# A nanobody against a Eubacteriaceae single-strand binding protein

The surface covered by the nanobody consisted mostly of β-strands, with adjoining loops and a small contribution from a helix, and it mixed aromatic, basic and acidic side chains. It belonged to a single-strand binding protein family protein from Eubacteriaceae.

Target sequence: MFNVTGYAKVYDLDRNEKFIKCNLSTAKKNKHGEYEYMHWRGRIVGSAVDKMKEINEGDLIKIENAIAENYYVKEKQRAFTSIVIFDLEKHKKKS

Starting nanobody: QVQLVESGGGSVQAGGSLRLSCAASGKMFDVFGMGWFRQAPGKEREGVAALVRYSGSTYYADSVKGRFTVSLDNAKNTVYLQMNSLKPEDTALYYCAALYGFSGRGVSESDVAYWGQGTQVTVSA

Predicted starting complex, target first:
């Protein structure tokens, strides 16, 4: 299993009582100083769901404990990768 | 479940312009891109233009480069296709598509998670 930590912005939050699905956006600078963005399927589970109560669209989170999970969807004949998040914190902007 | 609602199609003379719009609604967590396909009579459906959500990276088919511009309003989940310098060969049924993602080589139907119903564009000589 691949362990995941780092910062991501959250989008397209789809909340239910047991888990939250979302789009995770991560960024890196390229060699020209420009940001390039990568997108990941996110699934927030367990006690992390409660920490998401104060998180809104576009907010930055720090992923403290997560794994990368690969799953097959038969109807689409396609494998998908999800970042399954067990622990996170809201990242507070310092200025 | 994503619903796509296209608008803006119609008839125009060669050299004219049209702007297509497509509003997306529903659960967008699996949608990483949005784009446009077209199908001319007797032809296979082809990718025209596409855009990666949030980052804004774009793809254009060679036949439309310099004439068509794809854009996205992330707040409204609405993708647009500005079509300038239209030619009779641009006549087709244009489909909005929500995409799982696409490669730097282009956009294909296998990248499509959800289709719109299509809007007709007719360009007369």
């Amino acid at each position: 299993m691949f362990n995941v930590t780092g910062y991501a912005k959250v989008y397209d939050l789809d909340r239910n009582e047991k888990f939250i699905k979302c789009n995770l956006s991560t960024a890196k600078k390229n060699k020209h100083g420009e940001y390039e963005y990568m997108h990941w399927r996110g699934r927030i589970v367990g006690s992390a769901v409660d920490k998401m109560k104060e998180i809104n669209e576009g907010d930055l989170i720090k992923i403290e404990n997560a794994i990368a999970e690969n799953y097959y969807v038969k109807e689409k004949q396609r494998a998908f990768t999800s970042i399954v998040i067990f622990d996170l914190e809201k990242h507070k902007k310092k200025s | 479940q994503v619903q796509l609602v296209e608008s803006g199609g119609g008839s125009v003379q060669a050299g004219g312009s049209l702007r297509l719009s497509c509003a997306a609604s529903g659960k967008m967590f699996d949608v990483f891109g949005m784009g446009w396909f077209r199908q001319a009579p007797g032809k296979e459906r082809e990718g025209v233009a596409a855009l990666v959500r949030y980052s804004g990276s774009t793809y254009y088919a060679d036949s439309v480069k310099g004439r068509f511009t794809v854009s996205l309003d992330n707040a409204k989940n609405t993708v647009y296709l500005q079509m300038n310098s239209l030619k009779p060969e641009d006549t087709a049924l244009y489909y909005c598509a929500a995409l799982y993602g696409f490669s730097g080589r282009g956009v294909s139907e296998s990248d499509v998670a959800y289709w719109g119903q299509g809007t007709q564009v007719t360009v007369s000589a």

All structures and binding effects described here were computed, not measured. Numbering ran sequentially along each chain, without an antibody scheme. Each mutant was made from, and compared with, the parent, meaning the best binder up to that point.

## 1. p.Leu99Ala

For the p.Leu99Ala mutant, predicted binding strength shrank. Leu99, in the binder's CDR3, had no lasting contact with the target, and the mutant could not be placed reliably, so contacts did not explain the loss. The parent was kept.

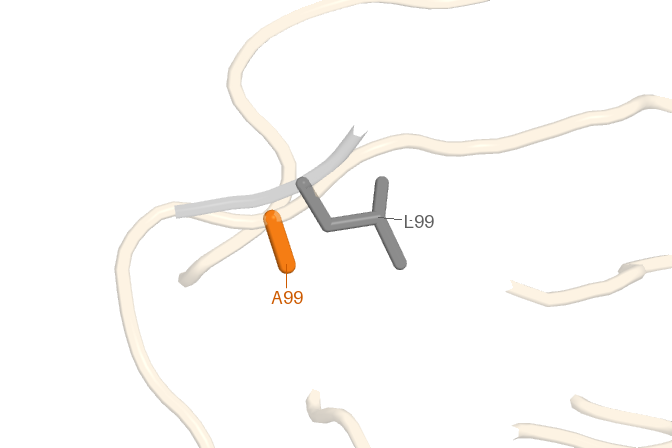
The p.Leu99Ala site, old side chain gray and new orange, with no target residue (blue in close-ups) near enough to draw. Only one of the repeated predictions is pictured each time, with dashes for its possible hydrogen bonds; a bond that most other predictions lack is treated as absent in the text.

## 2. p.Val31Ser

With p.Val31Ser applied, binding was predicted to be reduced. Val31 in CDR1 only grazed target Asn23, and the serine mutant's position was uncertain. Valine, which stayed, may have supported the loop's shape.

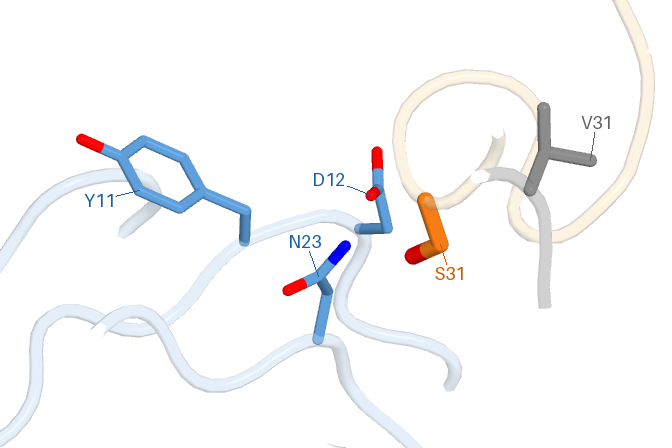
The p.Val31Ser mutation, overlaid on the parent's pose, with target Tyr11, Asp12 and Asn23.

## 3. p.Arg53Gln

Once p.Arg53Gln was introduced, the modelled binder held the target more loosely. Arg53 in CDR2 had formed a salt bridge with target Asp12 and a backbone hydrogen bond with His39. No dependable complex emerged, but neutral glutamine presumably forfeited the charge pairing. Arginine remained.

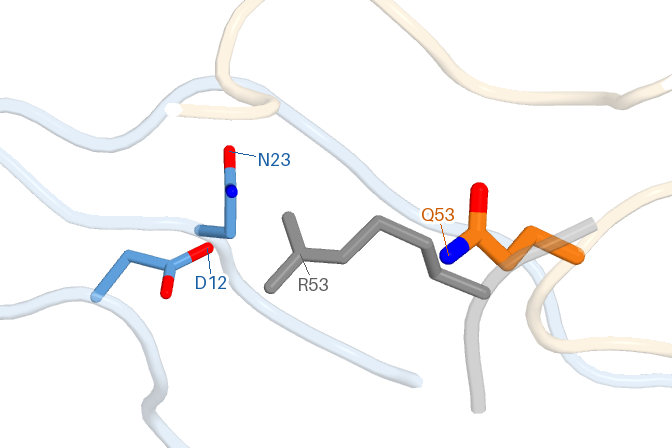
The p.Arg53Gln mutation beside target Asp12 and Asn23.

## 4. p.Phe32Trp + p.Tyr54Phe + p.Tyr100Ala

For p.Phe32Trp + p.Tyr54Phe + p.Tyr100Ala, computed binding strength fell. In the parent, Phe32 lay against target Asn23, His39, Trp40 and Arg41. Binder Tyr54 rested on target Tyr11 and His39 and hydrogen-bonded to Asp12, while binder Tyr100 met target Lys76, Arg78 and Phe80. With an aromatic residue altered in every CDR and no reliable placement, blame could not be assigned. All three mutations were dropped.

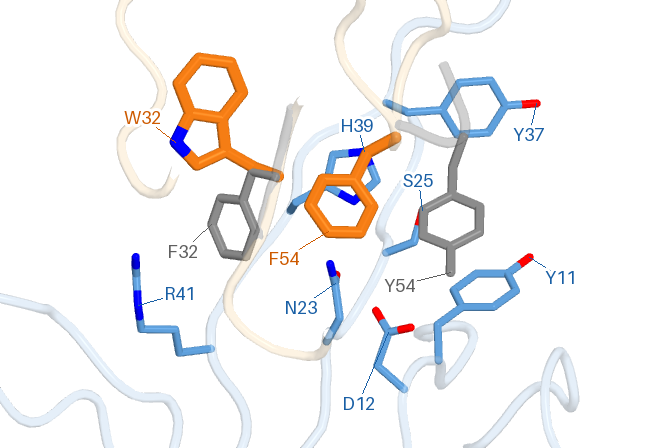
The p.Tyr54Phe and p.Phe32Trp mutations, overlaid on the parent's pose, near target Tyr11, Asp12, His39 and Arg41.

## 5. p.Ser55Gly

With p.Ser55Gly applied, predicted binding was enhanced. Ser55 in CDR2 had leaned on target Tyr37, whereas glycine merely brushed Tyr37 and His39. Removing the side chain perhaps relieved crowding or allowed a more comfortable backbone turn. This mutant became the parent.

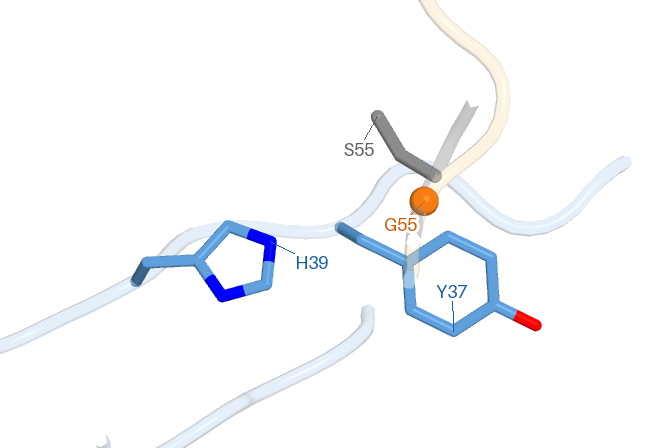
The p.Ser55Gly mutation beside target Tyr37 and His39.

## 6. p.Tyr54Arg + p.Gly55Asn + p.Tyr100Trp

Once p.Tyr54Arg + p.Gly55Asn + p.Tyr100Trp was introduced, the nanobody was predicted to bind far more loosely. The mutations replaced the tyrosines bonded to target Asp12 and Lys76 and restored a side chain beside target Tyr37. The binding geometry was unresolved and the effects inseparable, and the parent stood.

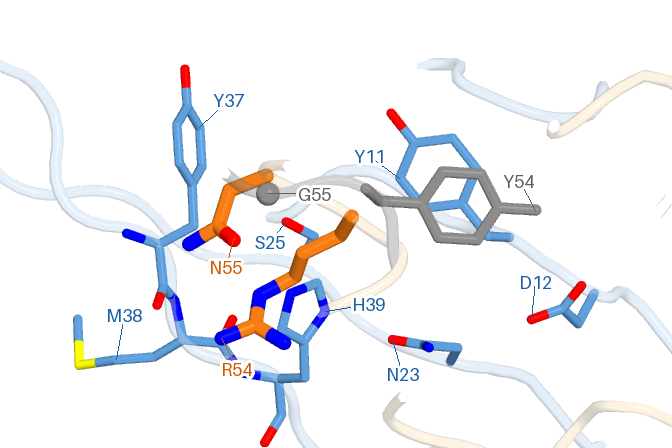
The p.Tyr54Arg and p.Gly55Asn mutations, overlaid on the parent's pose, near target Tyr11, Asp12, Tyr37 and His39.

## 7. p.Phe29Tyr + p.Asp30Glu + p.Leu99Ala

For p.Phe29Tyr + p.Asp30Glu + p.Leu99Ala, predicted binding strength grew. In CDR1, Tyr29 covered target Asp14, Lys21 and Cys22 as phenylalanine had, and Glu30 made a backbone hydrogen bond to target Arg41 in place of aspartate's salt bridge. Binder Ala99 made no steady contact, while binder Tyr54 gained packing against target Asp12. All three mutations were carried forward, including the alanine that had been unfavorable alone, although this comparison could credit none individually.

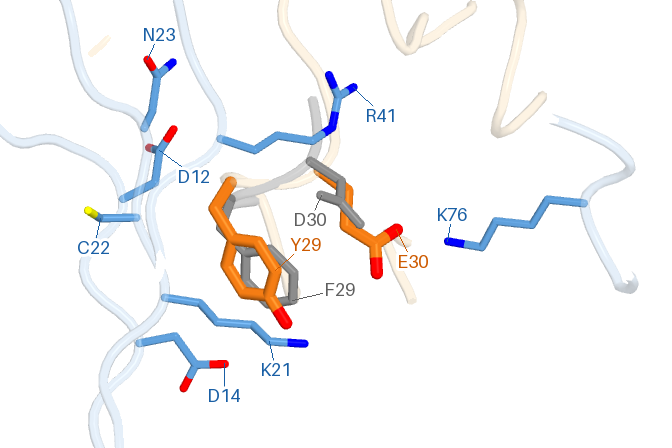
The p.Phe29Tyr and p.Asp30Glu mutations near target Asp14, Lys21, Cys22 and Arg41.

## 8. p.Tyr29Phe

With p.Tyr29Phe applied, computed binding was greatly reduced. This reversion isolated the hydroxyl of binder Tyr29 and showed that it mattered in this parent. Both rings touched target Asp14, Lys21 and Cys22, so the contacts offered no explanation, though a polar ring tip may have suited the charged surroundings. Tyrosine was retained.

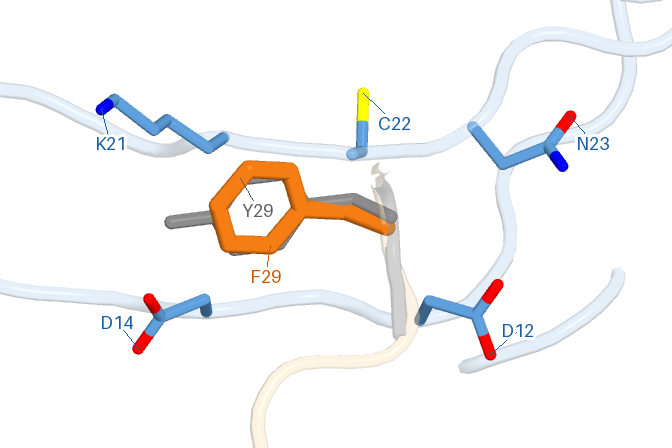
The p.Tyr29Phe mutation beside target Asp14, Lys21 and Cys22.

## 9. p.Tyr54Met

Once p.Tyr54Met was introduced, the modelled nanobody bound more loosely. Methionine still reached target Tyr11 but lost the packing against Asp12 and His39 and the hydrogen bond to Asp12. A flexible thioether apparently could not replace a flat ring bearing a hydrogen-bond donor, and it was discarded.

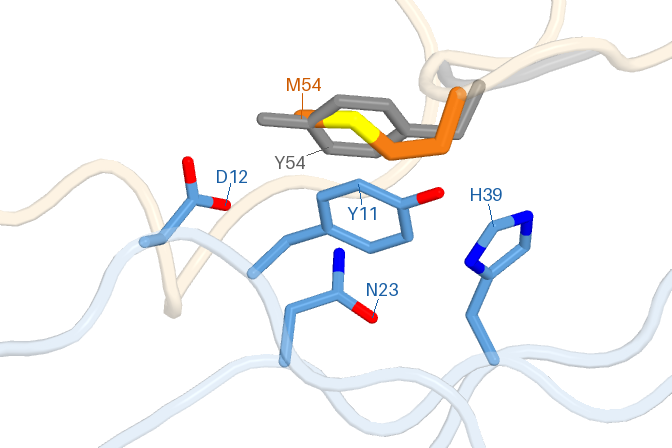
The p.Tyr54Met mutation with target Tyr11, Asp12, Asn23 and His39.

## 10. p.Gly33Ala

For p.Gly33Ala, predicted binding strength shrank sharply. Neither residue at this CDR1 position engaged the target steadily, yet binder Tyr54 lost its packing against target Asp12, and binder Tyr100 lost a backbone hydrogen bond to target Arg41. The added methyl group may have displaced neighboring loops. Glycine stayed.

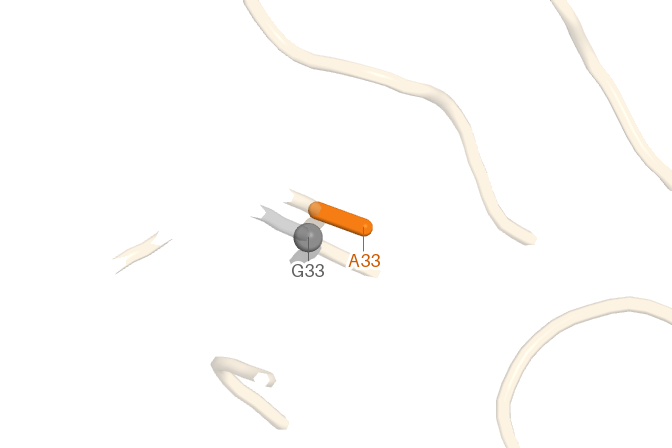
The p.Gly33Ala site, with no target residue close enough to show.

## 11. p.Tyr54Phe

With p.Tyr54Phe applied, binding was expected to be much reduced. The ring still lay against target Tyr11 and His39, but both its hydrogen bond and its packing with Asp12 disappeared. Together with the methionine mutant, this suggested that the hydroxyl's bond to Asp12 was important, although contacts did not explain why phenylalanine cost more. The parent was unchanged.

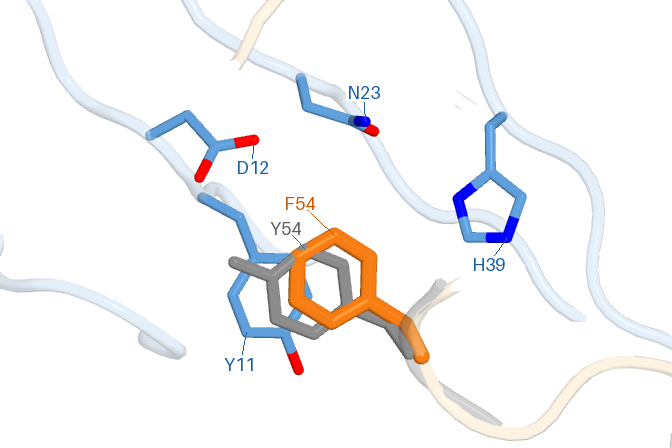
The p.Tyr54Phe mutation with target Tyr11, Asp12, Asn23 and His39.

## 12. p.Gly101Glu

Once p.Gly101Glu was introduced, the nanobody was predicted to bind more tightly. Gly101 in CDR3 had scarcely reached target Arg78, whereas glutamate formed a salt bridge with target Arg41. A carboxylate probably complemented this basic patch, and the mutation was carried forward.

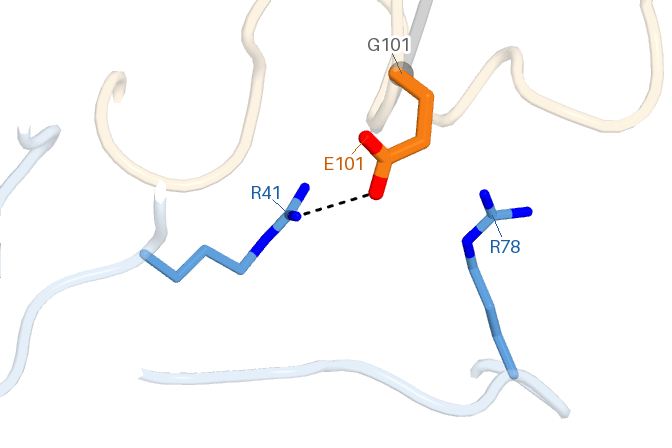
The p.Gly101Glu mutation with target Arg41 and Arg78.

## 13. p.Gly56Asn

For p.Gly56Asn, computed binding strength rose. Gly56 in CDR2 had only skimmed target Tyr37. Asparagine settled against that residue and hydrogen-bonded to the backbone of target Tyr35, while binder Tyr100 regained a hydrogen bond to target Lys76. The short amide seemed well suited to bonding and packing at once, and it joined the parent.

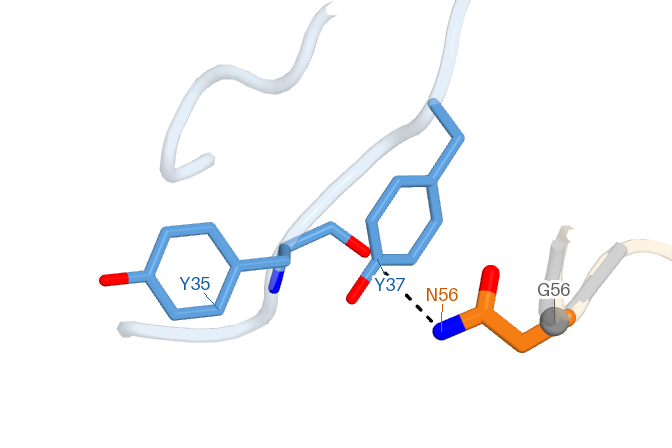
The p.Gly56Asn mutation beside target Tyr35 and Tyr37.

## 14. p.Tyr29Trp + p.Tyr54Arg + p.Asp111Met

With p.Tyr29Trp + p.Tyr54Arg + p.Asp111Met applied, predicted binding was reduced. Binder Trp29 kept the ring's contacts and added a hydrogen bond to target Asp14, and binder Arg54 touched target Tyr11 and paired with Asp12. In CDR3, however, Met111 gave up aspartate's salt bridge to target Arg78, and Tyr100 lost its hydrogen bond to target Lys76. The losses may have outweighed the new bonds, but no single cause was isolated. None of the three was kept.

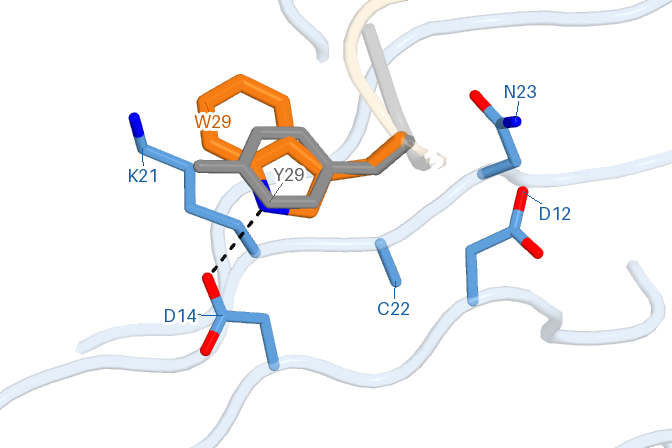
The p.Tyr29Trp mutation near target Asp14, Lys21 and Cys22.

## 15. p.Tyr100His

Once p.Tyr100His was introduced, the modelled binder held on far more loosely. Histidine preserved the hydrogen bonds to target Arg41 and Lys76 and the packing against Lys76 and Phe80, but no longer lay against Arg78. Binder Glu101 gained a salt bridge to that arginine as binder Asp111 lost one, and binder Glu30 and Arg53 lost their backbone hydrogen bonds to the target. The smaller ring apparently unsettled the wider interface, and tyrosine remained.

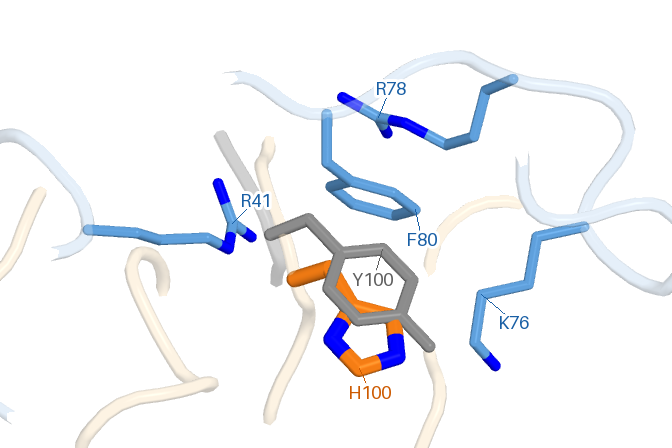
The p.Tyr100His mutation with target Arg41, Lys76, Arg78 and Phe80.

## 16. p.Val52Ser

For p.Val52Ser, expected binding strength declined. Val52 in CDR2 had rested against target His39, while serine made no persistent contact. The smaller, polar side chain probably sacrificed useful nonpolar packing, and valine was retained.

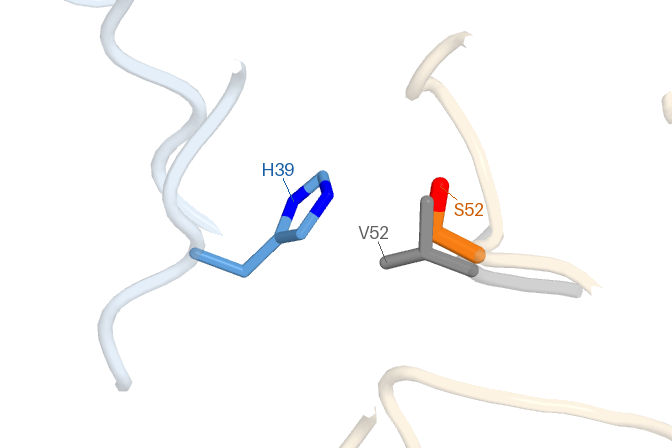
The p.Val52Ser mutation beside target His39.

## 17. p.Phe32Gln

With p.Phe32Gln applied, predicted binding was strongly reduced. Binder Phe32 had spanned target Asn23, His39, Trp40 and Arg41, but glutamine reached only His39. Binder Glu101 switched its salt bridge from target Arg41 to Arg78, and binder Val31 gained a backbone hydrogen bond to target Asn23. Neither change appeared to compensate for the broad aromatic face, and the parent stood.

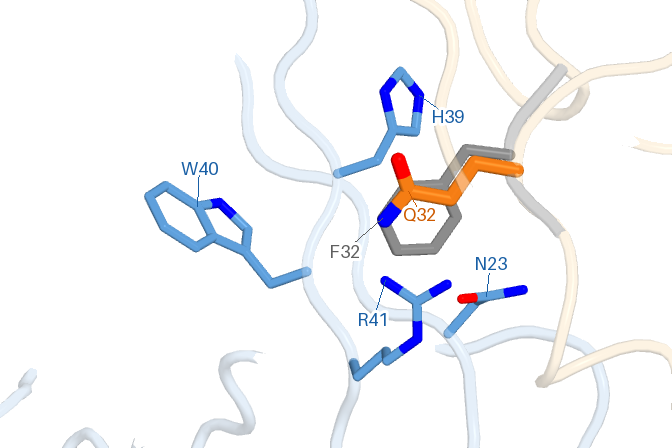
The p.Phe32Gln mutation with target Asn23, His39, Trp40 and Arg41.

## What the target asked of a binder

The best design carried p.Phe29Tyr + p.Asp30Glu + p.Ser55Gly + p.Gly56Asn + p.Leu99Ala + p.Gly101Glu. It was predicted to bind far better than the starting nanobody, with a confidently modelled interface.

Final sequence: QVQLVESGGGSVQAGGSLRLSCAASGKMYEVFGMGWFRQAPGKEREGVAALVRYGNSTYYADSVKGRFTVSLDNAKNTVYLQMNSLKPEDTALYYCAAAYEFSGRGVSESDVAYWGQGTQVTVSA

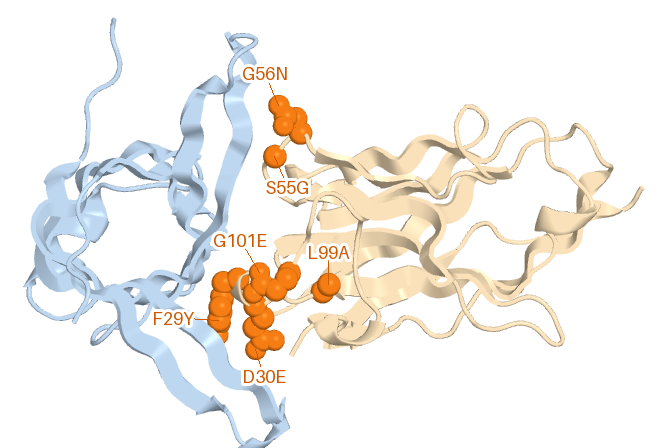
The final complex, target pale blue and binder pale orange, with side chains that differ from the start as orange spheres.

The predictions favored an aromatic core on the binder: tyrosine at 29 over target Asp14, Lys21 and Cys22, phenylalanine at 32 across the strands, tyrosine at 54 bonding to target Asp12, and tyrosine at 100 against target Lys76, Arg78 and Phe80. Around this core they favored complementary charges, with binder Arg53 facing target Asp12 and binder Glu101 facing target Arg41. Binder Lys27 and Asp111 paired with target Asp14 and Arg78, respectively, though neither was tested alone. Elsewhere in CDR2, the preferred residues were a nonpolar valine at 52, glycine at 55 and a hydrogen-bonding asparagine at 56.

The changes to avoid in the binder, according to the predictions, were removing the hydroxyl at 29 or 54, replacing the ring at 32 with an amide, shrinking the ring at 100, neutralizing Arg53, putting serine at 31 or 52, and adding even a methyl group at Gly33.